# Designing a minibinder for a Streptomyces DUF1330 protein

The surface this binder covers is a patchwork of helices and loops, where prolines and a tyrosine lie among acidic side chains. It belongs to a DUF1330 domain-containing protein from an unclassified Streptomyces.

Target sequence: MPRSSAYGAGRTGEDITPAYAMAHSQSADPRPDIAEYIERIPATFEPYGGRFLVHATEHEVKEGTWPGHVVVIGFPGITEARTWWDSPAYQEVAPLRSRHVEGDIILVEGVPDDYDATATAKAVREALAADRALGPPSVNGDRPASKTCACRGKPSTRRRVRCGTRRRGRRAALSAYRRCRSRRAAGAADRRFPREGAS

The starting design is a helical minibinder of 74 residues: QDLEYHYNAYKKHLDIIMEKERPFNIIALRAALERAGIKGLSDEKMEELYNAFEESAKKGMSFEEFEKELEKLL

Co-folded model of the target and the binder:
Amino acid sequence: MPRSSAYGAGRTGEDITPAYAMAHSQSADPRPDIAEYIERIPATFEPYGGRFLVHATEHEVKEGTWPGHVVVIGFPGITEARTWWDSPAYQEVAPLRSRHVEGDIILVEGVPDDYDATATAKAVREALAADRALGPPSVNGDRPASKTCACRGKPSTRRRVRCGTRRRGRRAALSAYRRCRSRRAAGAADRRFPREGAS
Amino acid sequence: QDLEYHYNAYKKHLDIIMEKERPFNIIALRAALERAGIKGLSDEKMEELYNAFEESAKKGMSFEEFEKELEKLL
Repeated sequence: MPRSSAYGAGRTGEDITPAYAMAHSQSADPRPDIAEYIERIPATFEPYGGRFLVHATEHEVKEGTWPGHVVVIGFPGITEARTWWDSPAYQEVAPLRSRHVEGDIILVEGVPDDYDATATAKAVREALAADRALGPPSVNGDRPASKTCACRGKPSTRRRVRCGTRRRGRRAALSAYRRCRSRRAAGAADRRFPREGAS
Repeated sequence: QDLEYHYNAYKKHLDIIMEKERPFNIIALRAALERAGIKGLSDEKMEELYNAFEESAKKGMSFEEFEKELEKLL
């Protein structure tokens, strides 16, 4: 495999972030339409880089309930997953399944190889702190949290004041959580639905 | 590897890839090229590259042969 080496030397290490189409579906009776769907769906997603990762293999329920089968189709990125979902080829076969199968289907972006879950945990804790701060009268939300948030890993400022460094931006805690994930995930901003996969 | 998988899958499924798939296939090709490090392509260049991608697949060219055509167009 020649690995795009002539062009990949520029570094494909830009945190490739996979994506998945995941389905939780309950089969009713065996139906010819479902068999046809299974036969035809690979040709719809393979041109978009898709491939089955899980196809109704046995699963163990460890907590809660999961009535039905698990299907996972992996994609190289969320753009391909979204583009496949919207493609005419898939949409032509989708009714073969959707008319007969109960369940849910989602598209979800994975994480890059260098994903750091501690950054996510930090964003969650900041959201919790912001919710407590919002309990008082809303007049003063500009708490110098700024002063304390300038450091570690990604110093950022809101008031920009720190000492001569760029501001890294502050966001509402949930927004920061999402933006932090997006920055790690691909560098590209994501405008989630309708499209524009994370990149 | 990802670009090669994409090319071979496209070639394998030419019979299902119709004219109305073209805008979708172009989006997917751009994403695959970007993961391979080829970024910043104009829409016009992407059309040119997709035409070569499609023509190479229709001719049954190997990925290595297509890759040489790709290099000439960049």

All structures and outcomes here are computed rather than measured, with each change judged by how a model rates the predicted interface. Every candidate makes its substitutions in the parent sequence, meaning the best binder so far.

## 1. Ala9→Gly + Glu71→Asn

What does Ala9→Gly + Glu71→Asn do in the binder's first and fourth helices? The predicted effect is positive, and this candidate becomes the parent sequence. Ala9 rests against target Glu46, whereas glycine only grazes Glu46 and Pro47. Position 71 makes no lasting target contact in either form. The binder shifts, and its Asp2 no longer sits near the like charge of target Glu80. That relief may help, although binder Tyr5 loses a hydrogen bond to the target backbone.

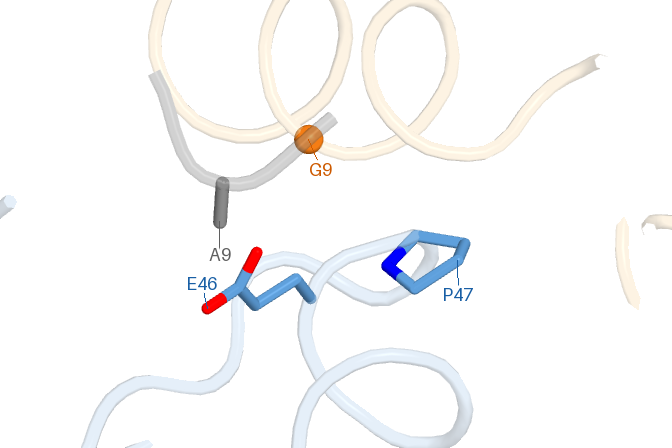
Ala9→Gly beside target Glu46 and Pro47, with the old side chain in gray, the new residue in orange and target residues in blue. These views use one predicted model apiece and draw its polar contacts as dashes; the description keeps to bonds found in a majority of the models.

## 2. Phe24→Tyr + Asn25→Leu + Ala36→Ile

How does the second helix take Phe24→Tyr + Asn25→Leu + Ala36→Ile? The predicted effect is positive, and all three substitutions are carried forward. Tyr24 covers the same target residues as phenylalanine: Tyr48, Thr83 and Asp86 through Pro88. Leu25 trades a hydrogen bond to target Tyr48 for packing against Pro47 and Tyr48, while Ile36 stays off the interface. Binder His6 also switches its hydrogen bond from target Pro47 to Glu80. Leucine plausibly suits the neighboring rings, but its contribution is not isolated.

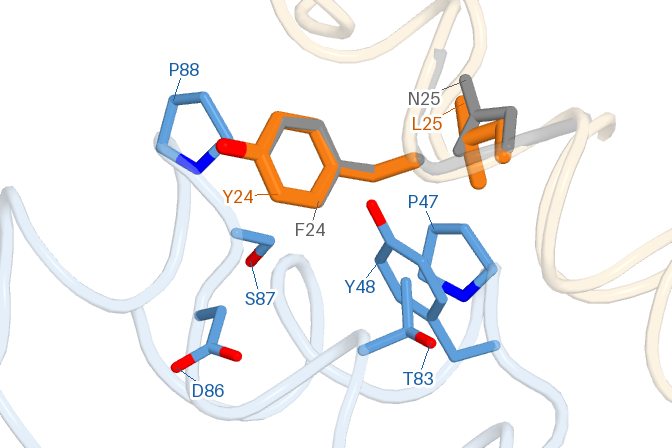
Phe24→Tyr + Asn25→Leu with target Pro47, Tyr48, Thr83 and Pro88.

## 3. Glu21→Asp + Tyr24→Phe + Arg35→Lys

Do the chemically similar replacements Glu21→Asp + Tyr24→Phe + Arg35→Lys matter? They do, and the predicted effect is negative. Phe24 and Lys35 keep their predecessors' partners. Asp21 still bonds to the backbone of target Ala89, but loses the hydrogen bond to Tyr48 and the packing against Pro88 and Ala89. Its shorter reach is a likely contributor.

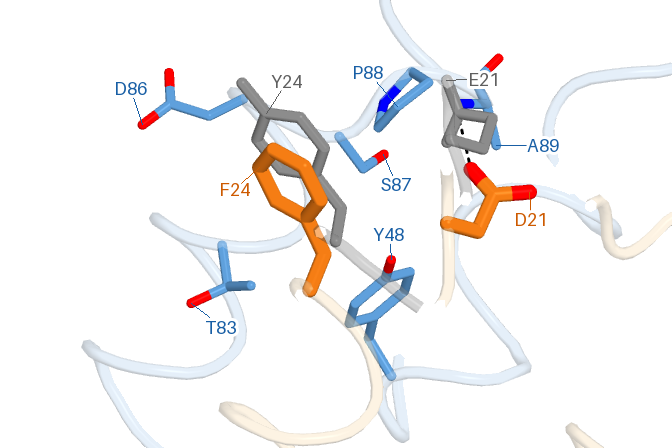
Glu21→Asp + Tyr24→Phe with target Tyr48, Thr83, Pro88 and Ala89.

## 4. His6→Met + Lys20→Ser + Asn71→Glu

What follows from His6→Met + Lys20→Ser + Asn71→Glu? The predicted effect is about neutral, so the parent sequence stays. In the first helix, Met6 keeps contact with target Tyr48 but gives up Gly49 and the hydrogen bond to Glu80. Ser20 still meets target Pro88, without lysine's salt bridge to Glu92, and position 71 remains uninvolved. Both lost polar links appear dispensable here.

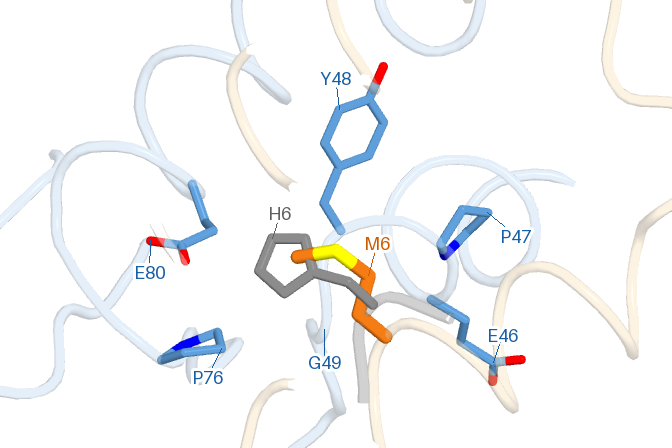
His6→Met near target Tyr48, Gly49, Pro76 and Glu80.

## 5. Tyr24→Trp + Ala32→Gly

Does Tyr24→Trp + Ala32→Gly alter the prediction? Hardly, and the candidate is not kept. Tryptophan occupies the same patch as tyrosine and adds a hydrogen bond to the backbone of target Asp86. Position 32 only brushes target Glu80 either way, and binder Lys20 loses its salt bridge. The patch seems to accept a larger ring without an evident reward.

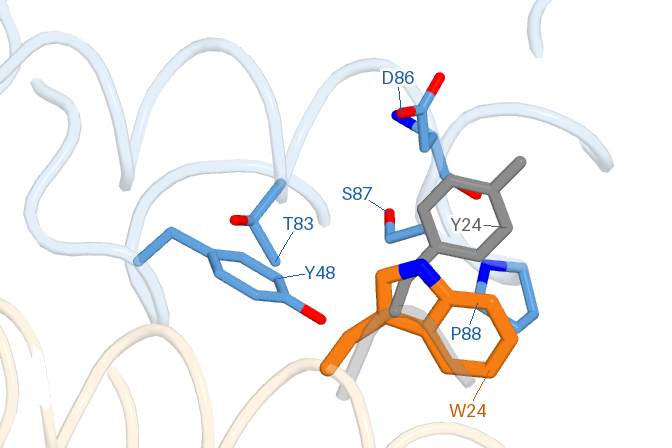
Tyr24→Trp with target Tyr48, Thr83, Asp86, Ser87 and Pro88.

## 6. Lys12→Val + Tyr24→Leu

How does Lys12→Val + Tyr24→Leu fare? The predicted effect is strongly negative, and the binder cannot be placed reliably. In the parent sequence, Lys12 reaches from the first helix to form a salt bridge with target Glu46, while Tyr24 lays a broad ring across the target. Losing the charge, the ring or both could be responsible.

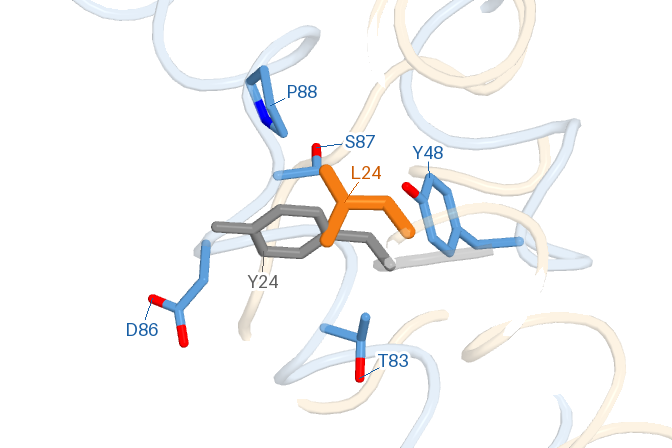
Tyr24→Leu laid onto the parent's pose, with target Tyr48, Thr83 and Pro88.

## 7. Ile16→Val + Glu21→Tyr + Arg35→Met

What happens with Ile16→Val + Glu21→Tyr + Arg35→Met? A large negative effect is predicted, with no dependable pose. The binder's Ile16, in a loop, only skims target Ala43 in the parent sequence. The other substitutions therefore look more suspect: they remove the carboxylate that bonds to target Tyr48 and Ala89, and the positive charge that pairs with target Glu80.

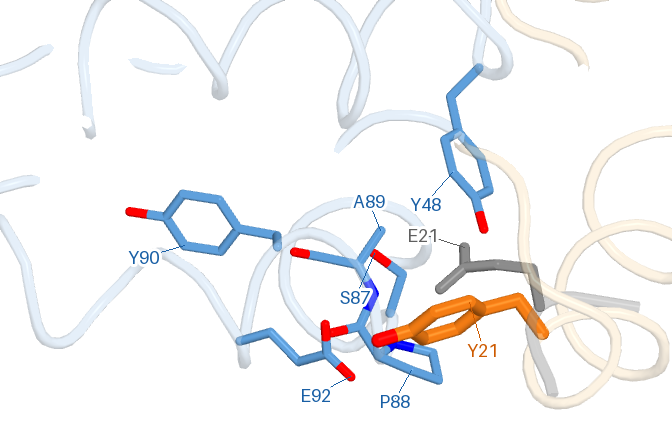
Glu21→Tyr laid onto the parent's pose, with target Tyr48, Pro88, Ala89 and Glu92.

## 8. His6→Thr + Glu21→Ile

Where does His6→Thr + Glu21→Ile lead? The predicted effect is strongly negative. Thr6 makes only glancing contacts, and Ile21 touches target Pro88 but cannot supply glutamate's hydrogen bonds to Tyr48 and Ala89. A new salt bridge from binder Lys39 to target Glu14 does not compensate. Since candidate 4 replaces His6 without evident cost, Glu21 is the likelier loss, though threonine may contribute.

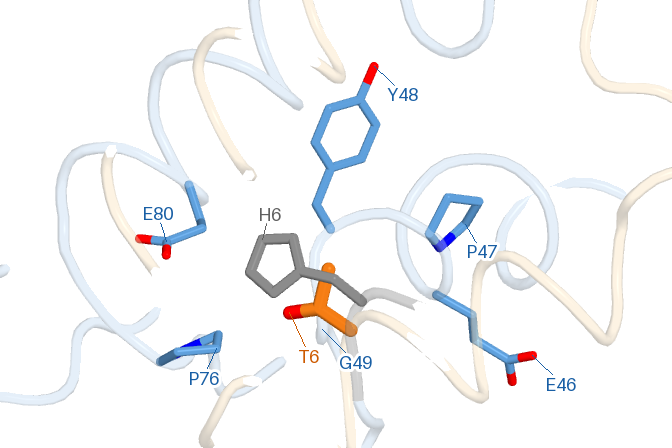
His6→Thr near target Pro47, Tyr48, Gly49 and Glu80.

## 9. Lys20→Arg + Leu25→Tyr

What do the larger side chains of Lys20→Arg + Leu25→Tyr bring? Their predicted effect is negative. Arg20 retains target Pro88 and Glu92, and Tyr25 still lies against target Pro47 and Tyr48. Nearby, however, binder Ile17 loses contact with target Pro47, and binder Glu21 loses its hydrogen bond to target Tyr48. The bulkier ring at position 25 may be disturbing its neighbors.

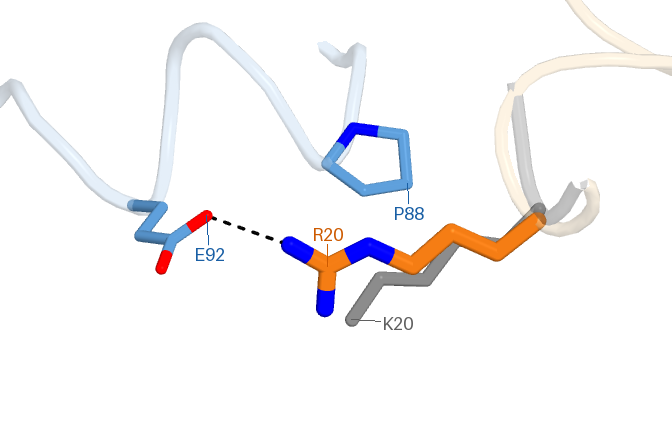
Lys20→Arg with target Pro88 and Glu92, the parent binder laid onto the new pose.

## 10. Lys20→Ser + Leu25→Pro

How does the binder respond to Lys20→Ser + Leu25→Pro? The predicted effect is sharply negative, and no trustworthy pose emerges. Ser20 is tolerated in candidate 4, which points toward proline. Lacking a backbone amide hydrogen, it could distort the second helix just where Leu25 meets target Pro47 and Tyr48.

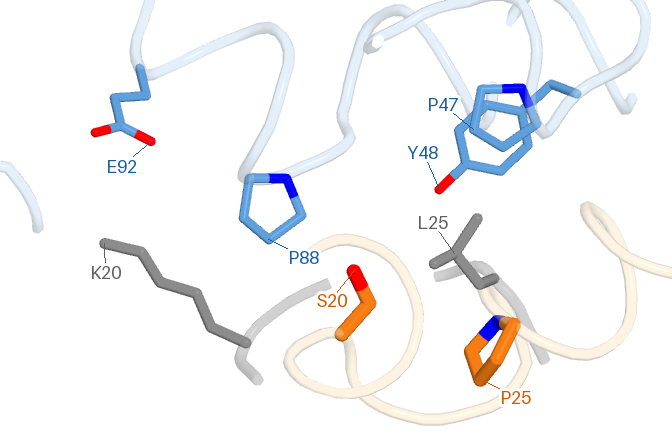
Lys20→Ser + Leu25→Pro with target Pro47, Tyr48, Pro88 and Glu92.

## 11. Asp2→Tyr + Tyr10→Phe

Does Asp2→Tyr + Tyr10→Phe make a difference in the first helix? The predicted effect is essentially neutral, and the parent sequence stands. Tyr2 keeps target Pro76 and also reaches the target's Ile16, while position 10 stays at the fringe of target Glu46 and Pro47. Binder Lys20 loses its salt bridge. Extra contact at this edge brings no net gain.

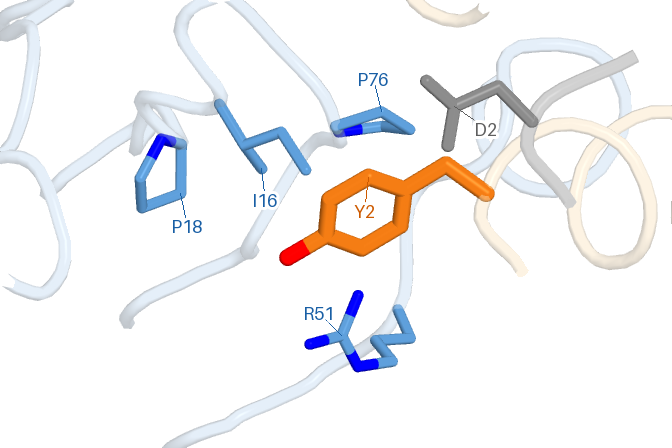
Asp2→Tyr with target Ile16, Pro18, Arg51 and Pro76.

## 12. Asp2→Asn + Ala31→Gln + Arg35→Glu

What comes of Asp2→Asn + Ala31→Gln + Arg35→Glu? The effect is predicted to be strongly negative. Asn2 stays on target Pro76, and Gln31 adds target Glu80 to its contact with Thr79. Glu35 touches the target's Ile16, giving up Pro76 and the salt bridge to Glu80. Binder His6 loses target Tyr48 and Glu80 as well. Reversing a charge opposite an acidic residue is a plausible cause.

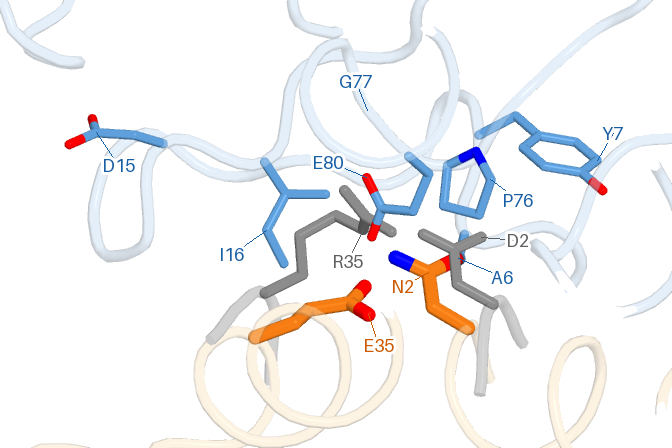
Asp2→Asn + Arg35→Glu with target Asp15, Ile16, Pro76 and Glu80.

## 13. His6→Asn + Glu21→Leu + Arg35→Ile

How does His6→Asn + Glu21→Leu + Arg35→Ile compare with the parent sequence? Its predicted effect is strongly negative, leaving the binder's position uncertain. Leucine cannot reproduce the hydrogen bonds to target Tyr48 and Ala89, nor isoleucine the salt bridge to target Glu80. The second helix may thus lose a polar anchor near each end, while the role of Asn6 is unresolved.

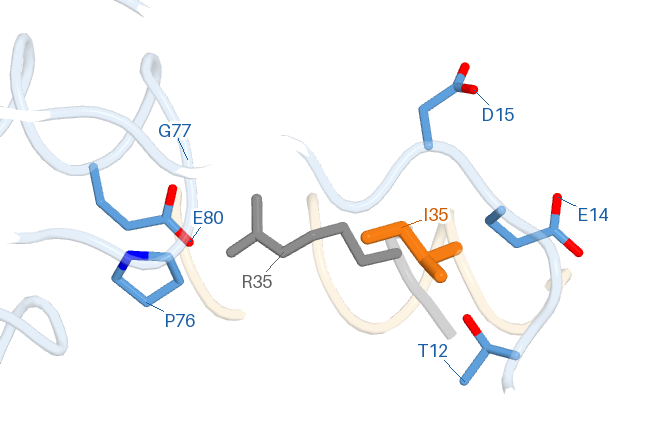
Arg35→Ile laid onto the parent's pose, with target Glu14, Asp15, Pro76 and Glu80.

## 14. Tyr5→Ser + Ile27→Thr

What do the smaller, polar residues of Tyr5→Ser + Ile27→Thr do? Little change is predicted, and neither is adopted. Tyr5 only brushes target Glu46, Gly49 and Arg51, and serine still grazes the first two. Thr27 sits against target Thr83 as isoleucine does. Neither position appears to need its original bulk.

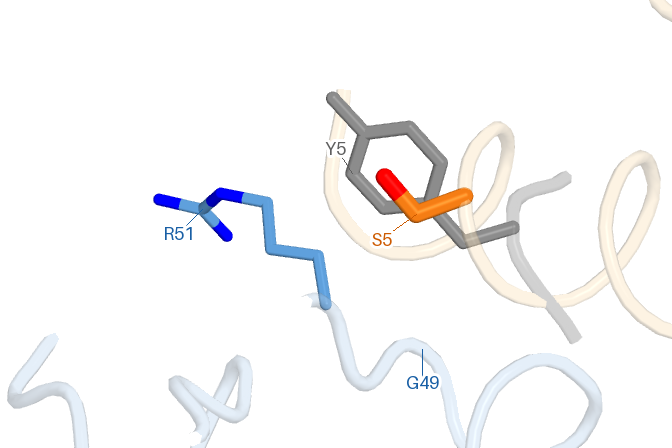
Tyr5→Ser near target Gly49 and Arg51.

## 15. Gly9→Asn + His13→Ala

What is the result of Gly9→Asn + His13→Ala? The predicted effect is negative. Asn9 makes fuller contact with target Glu46, but Ala13 keeps only target Pro47, losing histidine's packing against Ala43 and Glu46 and its hydrogen bond to Glu46. The pose shifts, and binder Asp2 leaves target Pro76. Added bulk at position 9 or lost contacts at position 13 could unsettle the first helix.

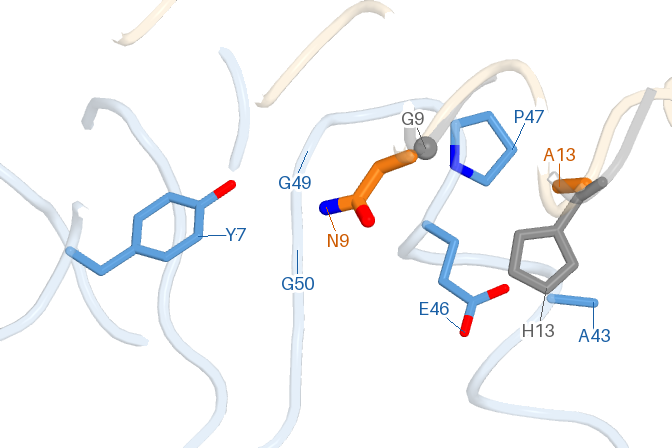
Gly9→Asn + His13→Ala with target Ala43, Glu46 and Pro47, the parent binder laid onto the new pose.

## 16. His6→Ile + Lys12→Tyr + Leu25→Ser

How does His6→Ile + Lys12→Tyr + Leu25→Ser turn out? A negative effect is predicted. Ile6 touches target Tyr48 and Glu80 without a hydrogen bond, and Tyr12 forfeits the salt bridge to target Glu46. Ser25 loses target Pro47 and scarcely reaches Tyr48. The interface thins in several places, so the cost may be shared.

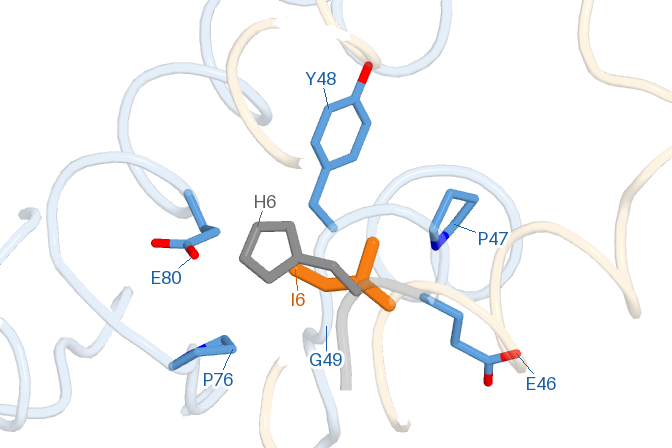
His6→Ile near target Tyr48, Gly49, Pro76 and Glu80.

## 17. His13→Asn + Glu21→Leu + Leu25→Ile

What does His13→Asn + Glu21→Leu + Leu25→Ile produce? The predicted effect is strongly negative, with a pose too uncertain to read. In the parent sequence, these residues together engage target Ala43, Glu46 through Tyr48, Pro88 and Ala89. The result fits the other losses of Glu21, although shortening residue 13 or branching residue 25 closer to the backbone may also matter.

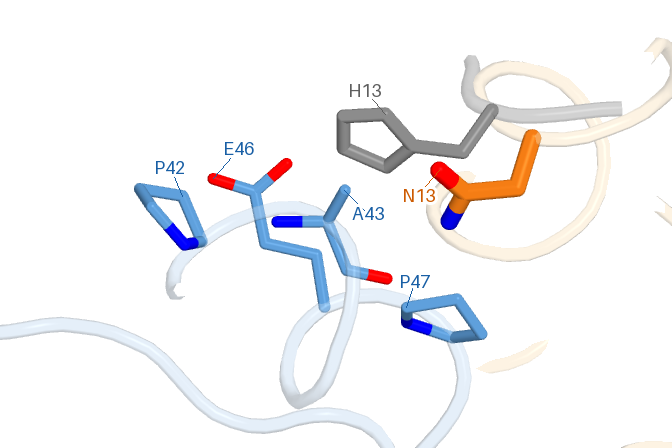
His13→Asn laid onto the parent's pose, with target Pro42, Ala43, Glu46 and Pro47.

## 18. Lys12→Asp + Arg35→Met

What happens when Lys12→Asp + Arg35→Met changes the binder's charge? The predicted effect is negative. Asp12 puts a like charge beside target Glu46, where lysine forms a salt bridge. Met35 preserves packing against target Pro76 but cannot pair with Glu80, which also loses its hydrogen bond to binder His6. These acidic sites seem to prefer positive partners.

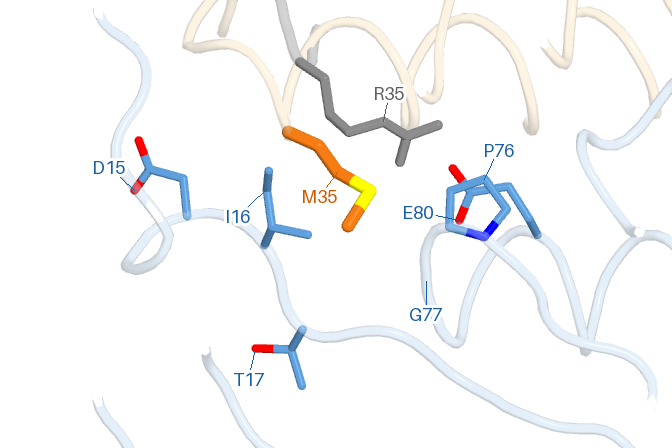
Arg35→Met with target Asp15, Ile16, Pro76 and Glu80.

## What the target wants from a binder

Candidate 2 is the best overall, with a confidently modelled interface and a large positive predicted effect relative to the start. It carries Ala9→Gly + Phe24→Tyr + Asn25→Leu + Ala36→Ile + Glu71→Asn.

Final sequence: QDLEYHYNGYKKHLDIIMEKERPYLIIALRAALERIGIKGLSDEKMEELYNAFEESAKKGMSFEEFEKELNKLL

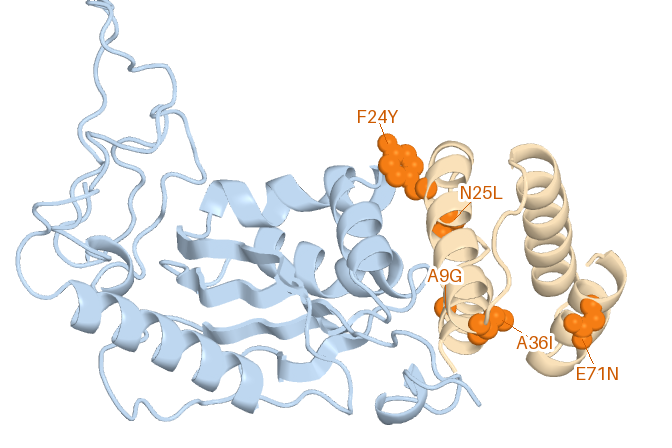
The final complex, with the target in pale blue, the binder in pale orange and side chains that differ from the start as orange spheres.

Because substitutions always come in groups, preferences at single positions are inferences. The predictions most consistently favor glutamate at binder position 21, long enough to hydrogen-bond with both target Tyr48 and the Ala89 backbone. Beside it they favor an aromatic ring at 24, spanning target Tyr48, Thr83 and Asp86 through Pro88, and leucine at 25 against target Pro47 and Tyr48.

Around this center, the predictions favor binder Lys12 and Arg35 opposite target Glu46 and Glu80, histidine at 13 against target Ala43, Glu46 and Pro47, and glycine at 9. Binder positions 2, 5, 6, 10, 20 and 27 each accept at least one alternative with little predicted change.

They disfavor a shorter or hydrophobic side chain at binder position 21, leucine in place of the ring at 24, and proline, serine, tyrosine or isoleucine at 25. They also argue against removing or reversing the positive charges at 12 and 35, which face the target's glutamates.